A helical minibinder against an Acinetobacter DUF4375 protein

The surface that the binder covered on this target, a DUF4375 domain-containing protein from Acinetobacter, was formed by a helix near the C-terminus, a strand near the N-terminus and a few neighbouring residues. It mixed hydrophobic side chains with polar and charged ones. All structures were computed, and the effect of each replacement on binding was judged from a model of the interface, not measured.

Target sequence: MIEKLTIKNLGKHQDAWATIYIEPNNTYSECGGRITVILEDYIGTAFFSHCGTKTFQEFIAKTNSGYLMNKLFNQNNQIPDSIFIEDGDAILELINREKKEEIKLAREYGDESLSKEALRSLRDALSGEQFDTAGELYRHLDSDEQETMDSLFGEEWGFDSTLKKENPNYIYVKSIVDSIIAEFKKLSEVIT

Starting binder, 63 residues: SNYELVKMFINYAYRTLAAPGDEEAERLYEEALAELEEAYRRGASDEELEAIIKRFVKKLRAR

The binder met this surface with its first and third helices. From helix 1, Leu5, Met8, Phe9 and Tyr12 lay across a patch that included the target's Phe184, Leu187 and Ile191. From helix 3, Glu50, Ile53, Lys54, Val57 and Arg61 followed the target's last helix out to the end of the chain. Each trial made one replacement in the working design, meaning the highest-ranked sequence up to that point, and was compared with it.

The first trial, E50A in helix 3, underperformed badly in silico. Glu50 had formed a salt bridge with the target's Lys186 and rested against both that residue and Leu187, although it also lay near the like-charged Glu183. With alanine, the binder could not be placed reliably on the target. A methyl group has neither the charge nor the reach of glutamate, and either loss may have mattered. The starting sequence remained the working design.

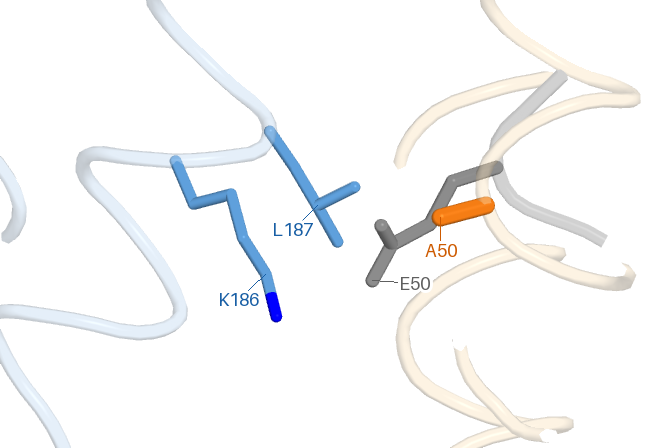
E50A is shown with the target's Lys186 and Leu187, with the old side chain in gray, the new one in orange and target residues in blue. Each close-up shows one of several predicted models, with close polar atoms joined by dashes; some don't hold up in repeat predictions, and the text doesn't count them.

In trial 2, Y12H in helix 1 ranked lower and was dropped. Tyr12 had hydrogen-bonded to the target's Thr55 and lain against Thr55 and Ile191. The histidine variant's position on the target was uncertain, so its contacts could not be read. Histidine is smaller and more polar than tyrosine, and was perhaps a poorer neighbour for the hydrocarbon side chain of Ile191.

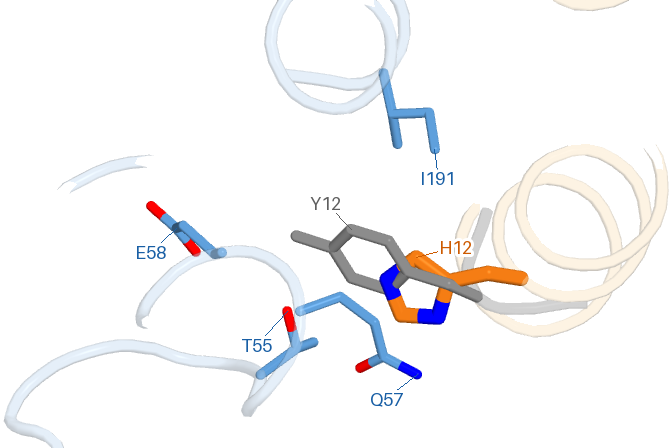
Y12H is shown near the target's Thr55, Gln57, Glu58 and Ile191.

Trial 3 introduced L5R, which was expected to be a much weaker binder. The binder's Leu5 had nestled among the target's Ile7, Glu183, Phe184 and Leu187, and no dependable arrangement of the complex emerged with arginine. Although Glu183 offered an opposite charge, the rest of this site was hydrophobic. Burying a charged group there would cost it its surrounding water, a likely reason for the drop. Leucine stayed.

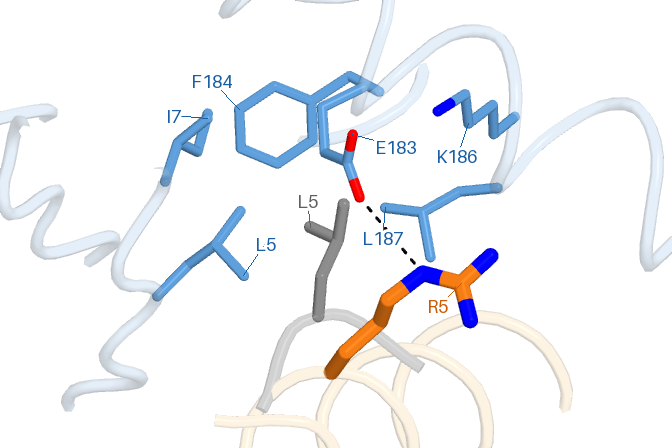
L5R is shown among the target's Leu5, Ile7, Glu183, Phe184, Lys186 and Leu187.

With M8E, in trial 4, the design ranked far lower. Met8, one turn further along helix 1, had touched the target's Glu3, Leu5, Gln57 and Phe184. The variant had no well-defined binding mode. Glutamate would bring a negative charge close to Glu3 and to hydrophobic side chains, which plausibly suited the flexible, uncharged methionine better. Met8 was retained.

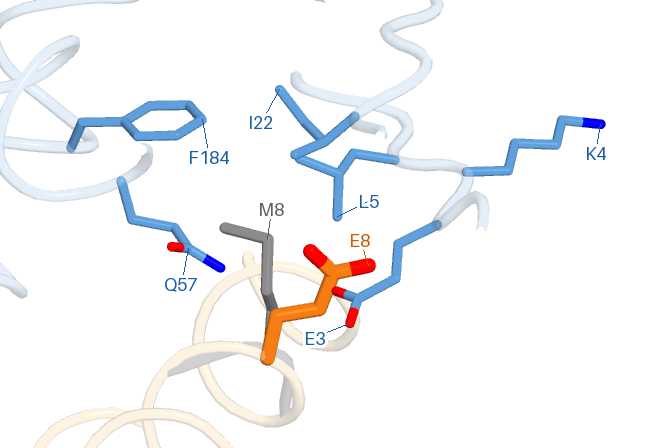
M8E is laid onto the earlier design's pose, with the target's Glu3, Lys4, Leu5, Ile22, Gln57 and Phe184.

Trial 5 made the replacement V6A, and it too underperformed by a wide margin in silico. The binder's Val6 had only grazed the target's Leu187, yet the alanine variant could not be positioned with any certainty. So slight a contact did not explain the result. Valine may have supported the binder's own helical packing, but this was not established. It was left in place.

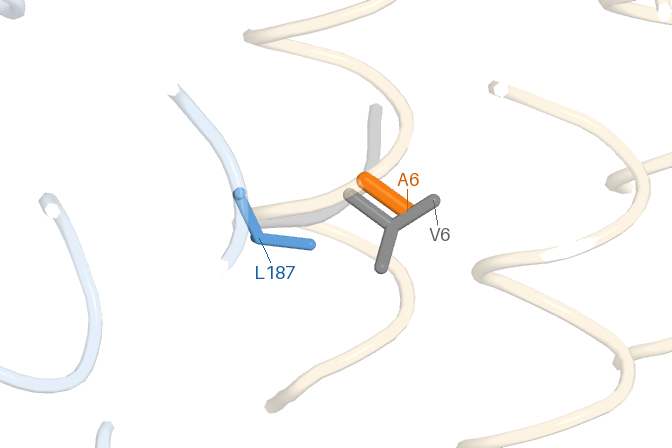
V6A is shown beside the target's Leu187.

In trial 6, K54R in helix 3 was expected to be a stronger binder. Lys54 had leaned on the target's Val190, and Arg54 did the same. Both side chains are positive and have a hydrocarbon stem that can cover a small hydrophobic residue. No new partner appeared, so the contacts left the gain unexplained. The Arg54 variant became the working design.

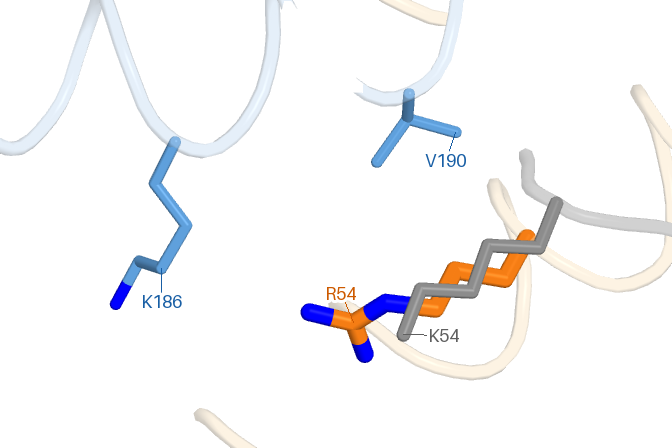
K54R is shown with the target's Lys186 and Val190.

The charge reversal E50R, in trial 7, ranked far below the working design. Glu50 had paired with the target's Lys186 while lying near Glu183. Arg50 swapped these relationships, forming a salt bridge with Glu183 and bringing its positive charge close to Lys186, while still touching Lys186 and Leu187. One salt bridge was evidently no substitute for the other. Together with the alanine result, this suggested that the pairing with Lys186 was what mattered, and Glu50 was kept.

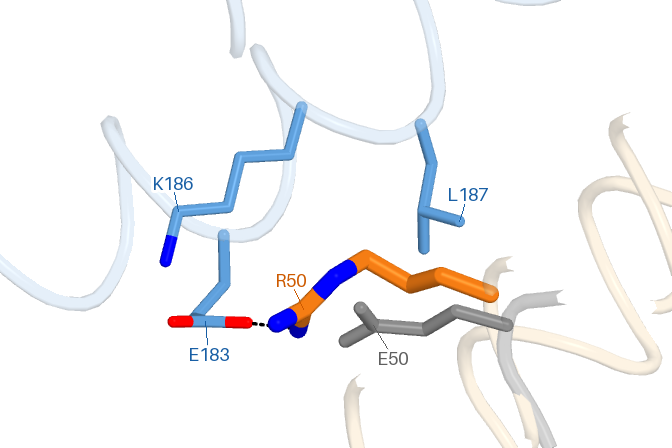
E50R is shown with the target's Glu183, Lys186 and Leu187.

Trial 8 tested R61L, near the end of helix 3, and gave what was expected to be a far weaker binder. In the working design, Arg61 had donated a hydrogen bond to the backbone of the target's Ile191. With leucine, the modelled placement became unreliable. The end of a helix exposes backbone carbonyls that arginine can reach and satisfy, whereas leucine has no side-chain donor, which probably contributed to the loss. The replacement was discarded.

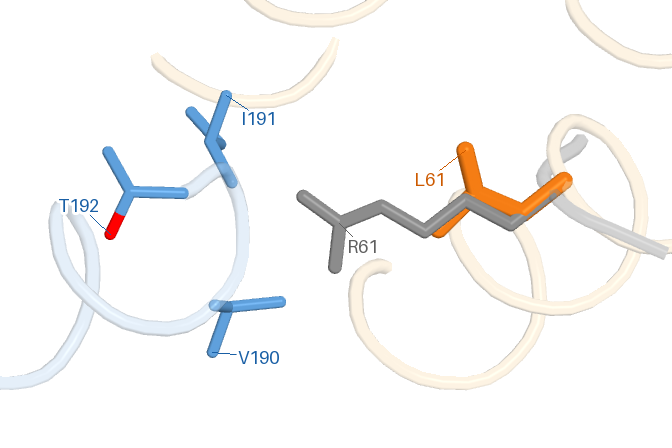
R61L is shown by the target's Val190, Ile191 and Thr192.

I53L, in trial 9, outperformed the working design in silico. The binder's Ile53 had touched the target's Ile191, whereas Leu53 settled against Leu187 and Val190. Elsewhere, the binder's Glu4 lost its hydrogen bond to the backbone of the target's Thr6. Leucine is the same size as isoleucine but branches further from the backbone, and that shape seemed to fit the target helix better. Leucine's greater preference for helices may also have helped. Leu53 was carried forward with Arg54.

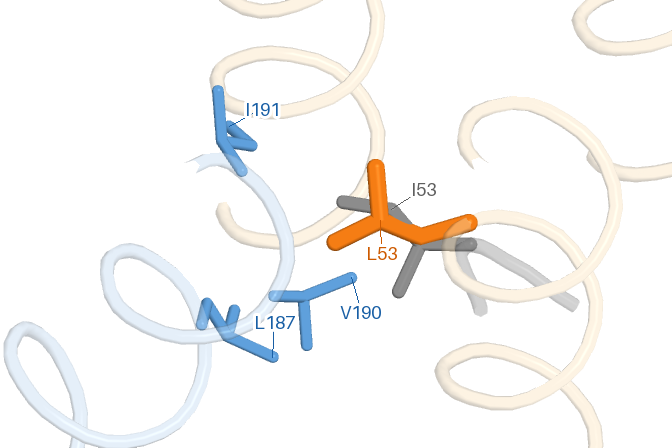
I53L is shown with the target's Leu187, Val190 and Ile191.

In trial 10, F9N ranked much lower. The binder's Phe9 had sat in the middle of the interface, surrounded by the target's Gln57, Phe184, Leu187, Ser188 and Ile191. The asparagine variant yielded no trustworthy complex. A small polar amide would leave much of this space unfilled and offer little to its hydrophobic walls. Phenylalanine remained.

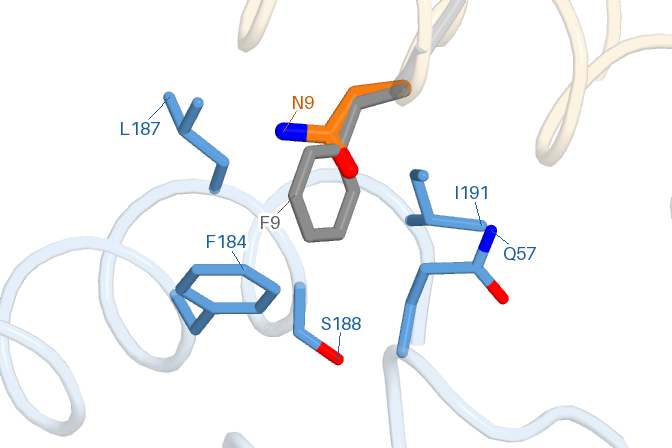
F9N is laid onto the earlier design's pose, with the target's Gln57, Phe184, Leu187, Ser188 and Ile191.

Trial 11 brought L5M, which underperformed in silico and was not adopted. In the working design, the binder's Leu5 now touched the target's Glu183, Phe184 and Leu187. Met5 kept these neighbours and also reached Ile7, so the contacts alone did not account for the decline. Compact, branched leucine may have fitted more snugly than a flexible chain. The penalty was milder than for arginine, consistent with a hydrophobic site that was also sensitive to shape.

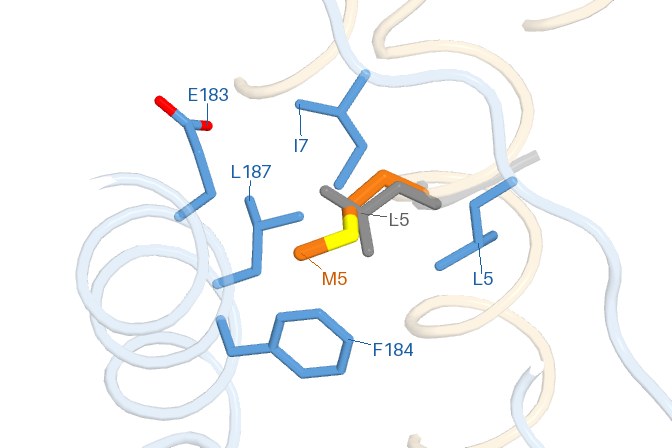
L5M is shown among the target's Leu5, Ile7, Glu183, Phe184 and Leu187.

The Y12R variant of trial 12 was expected to be a much weaker binder. By this stage Tyr12 rested on the target's Thr55 and Ile191 without its earlier hydrogen bond. Arginine left the binding mode unresolved. As with histidine, a more polar side chain beside Ile191 seemed unwelcome, and a full charge may have made matters worse. The working design did not change.

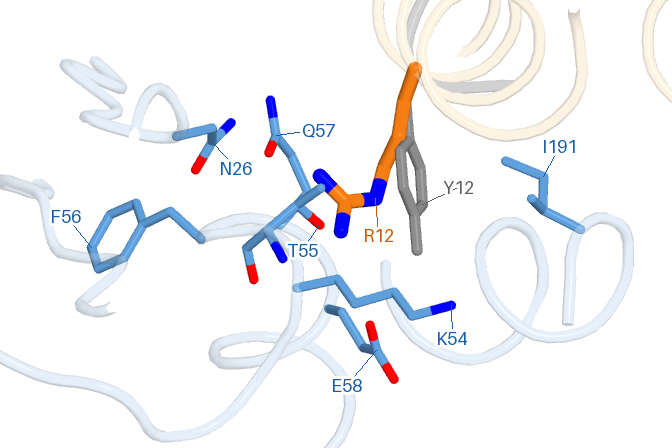
Y12R is laid onto the earlier design's pose, with the target's Asn26, Lys54, Thr55, Phe56, Gln57, Glu58 and Ile191.

Trial 13, F9V, ranked far lower and was set aside. Phe9 had spanned the space from the target's Gln57 and Phe184 to Ile191, and with valine no convincing placement was found. Valine is hydrophobic but short, and less favourable in a helix. Since asparagine had also fared poorly, the site appeared to need the bulk of the ring, and hydrophobic character alone was not enough.

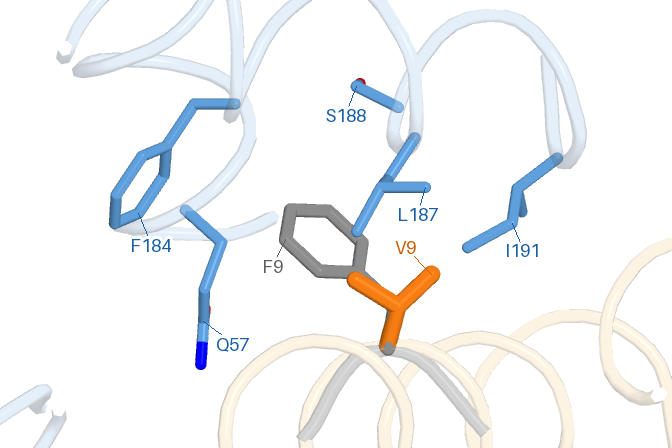
F9V is laid onto the earlier design's pose, with the target's Gln57, Phe184, Leu187, Ser188 and Ile191.

In trial 14, V57I underperformed heavily in silico. The binder's Val57 had sat against the target's Val190, while the isoleucine variant's orientation was left in doubt. Isoleucine adds only one carbon, which might have crowded a closely fitted spot, although the contacts gave no direct evidence of this. Valine was kept.

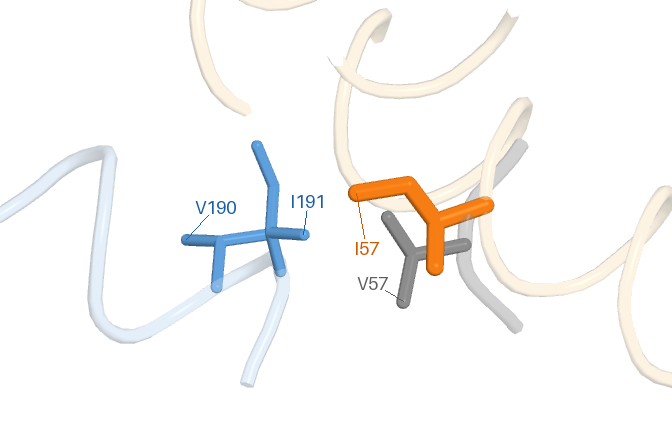
V57I is shown next to the target's Val190 and Ile191.

Trial 15 made the replacement Y12L, which ranked higher. Tyr12 had lain against the target's Thr55 and Ile191, and Leu12 kept both while also meeting Gln57. The position therefore needed neither a ring nor a hydroxyl group. Alongside the histidine and arginine results, this pointed to a preference for nonpolar packing. Leu12 entered the working design.

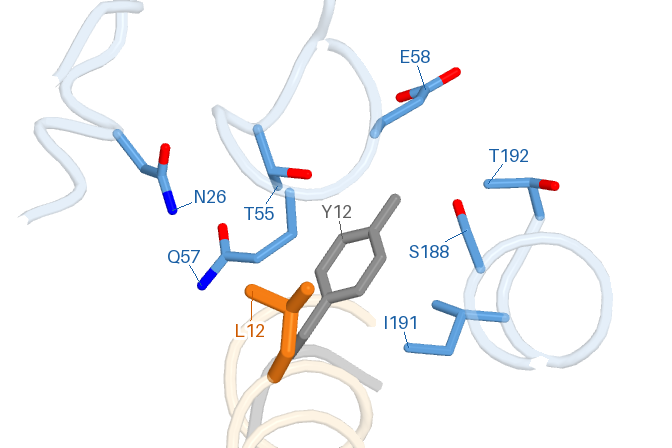
Y12L is shown with the target's Asn26, Thr55, Gln57, Glu58, Ser188, Ile191 and Thr192.

The best design overall combined Y12L, I53L and K54R. It ranked far above the starting binder, and its interface was predicted with confidence.

Final binder: SNYELVKMFINLAYRTLAAPGDEEAERLYEEALAELEEAYRRGASDEELEAILRRFVKKLRAR

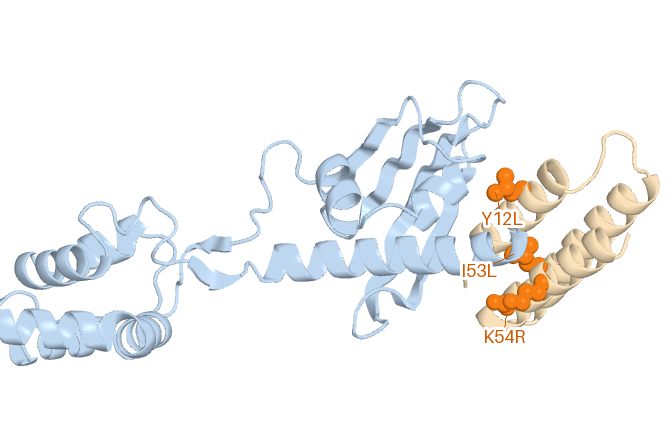
The whole final complex is shown with the target in pale blue, the binder in pale orange and the side chains that differ from the start as orange spheres.

For this target, the predictions favored a closely fitted hydrophobic face on binder helix 1, covering the target's Phe184, Leu187 and Ile191. That meant leucine at binder position 5, an uncharged methionine at 8, a bulky phenylalanine at 9 and a nonpolar leucine at 12. On helix 3 they favored Leu53 against the target's Leu187 and Val190, with Arg54 and a small Val57 also meeting Val190. At the edges, they favored an acidic Glu50 paired with the target's Lys186, and Arg61 donating hydrogen bonds to the backbone at the target's C-terminus.

The predictions argued against charges at binder positions 5, 8 and 12, a small side chain at 9, removing or reversing the charge at 50, and a nonpolar residue at 61. Even conservative replacements ranked lower at 5, 6 and 57, so similar chemistry was no guarantee of a similar predicted fit.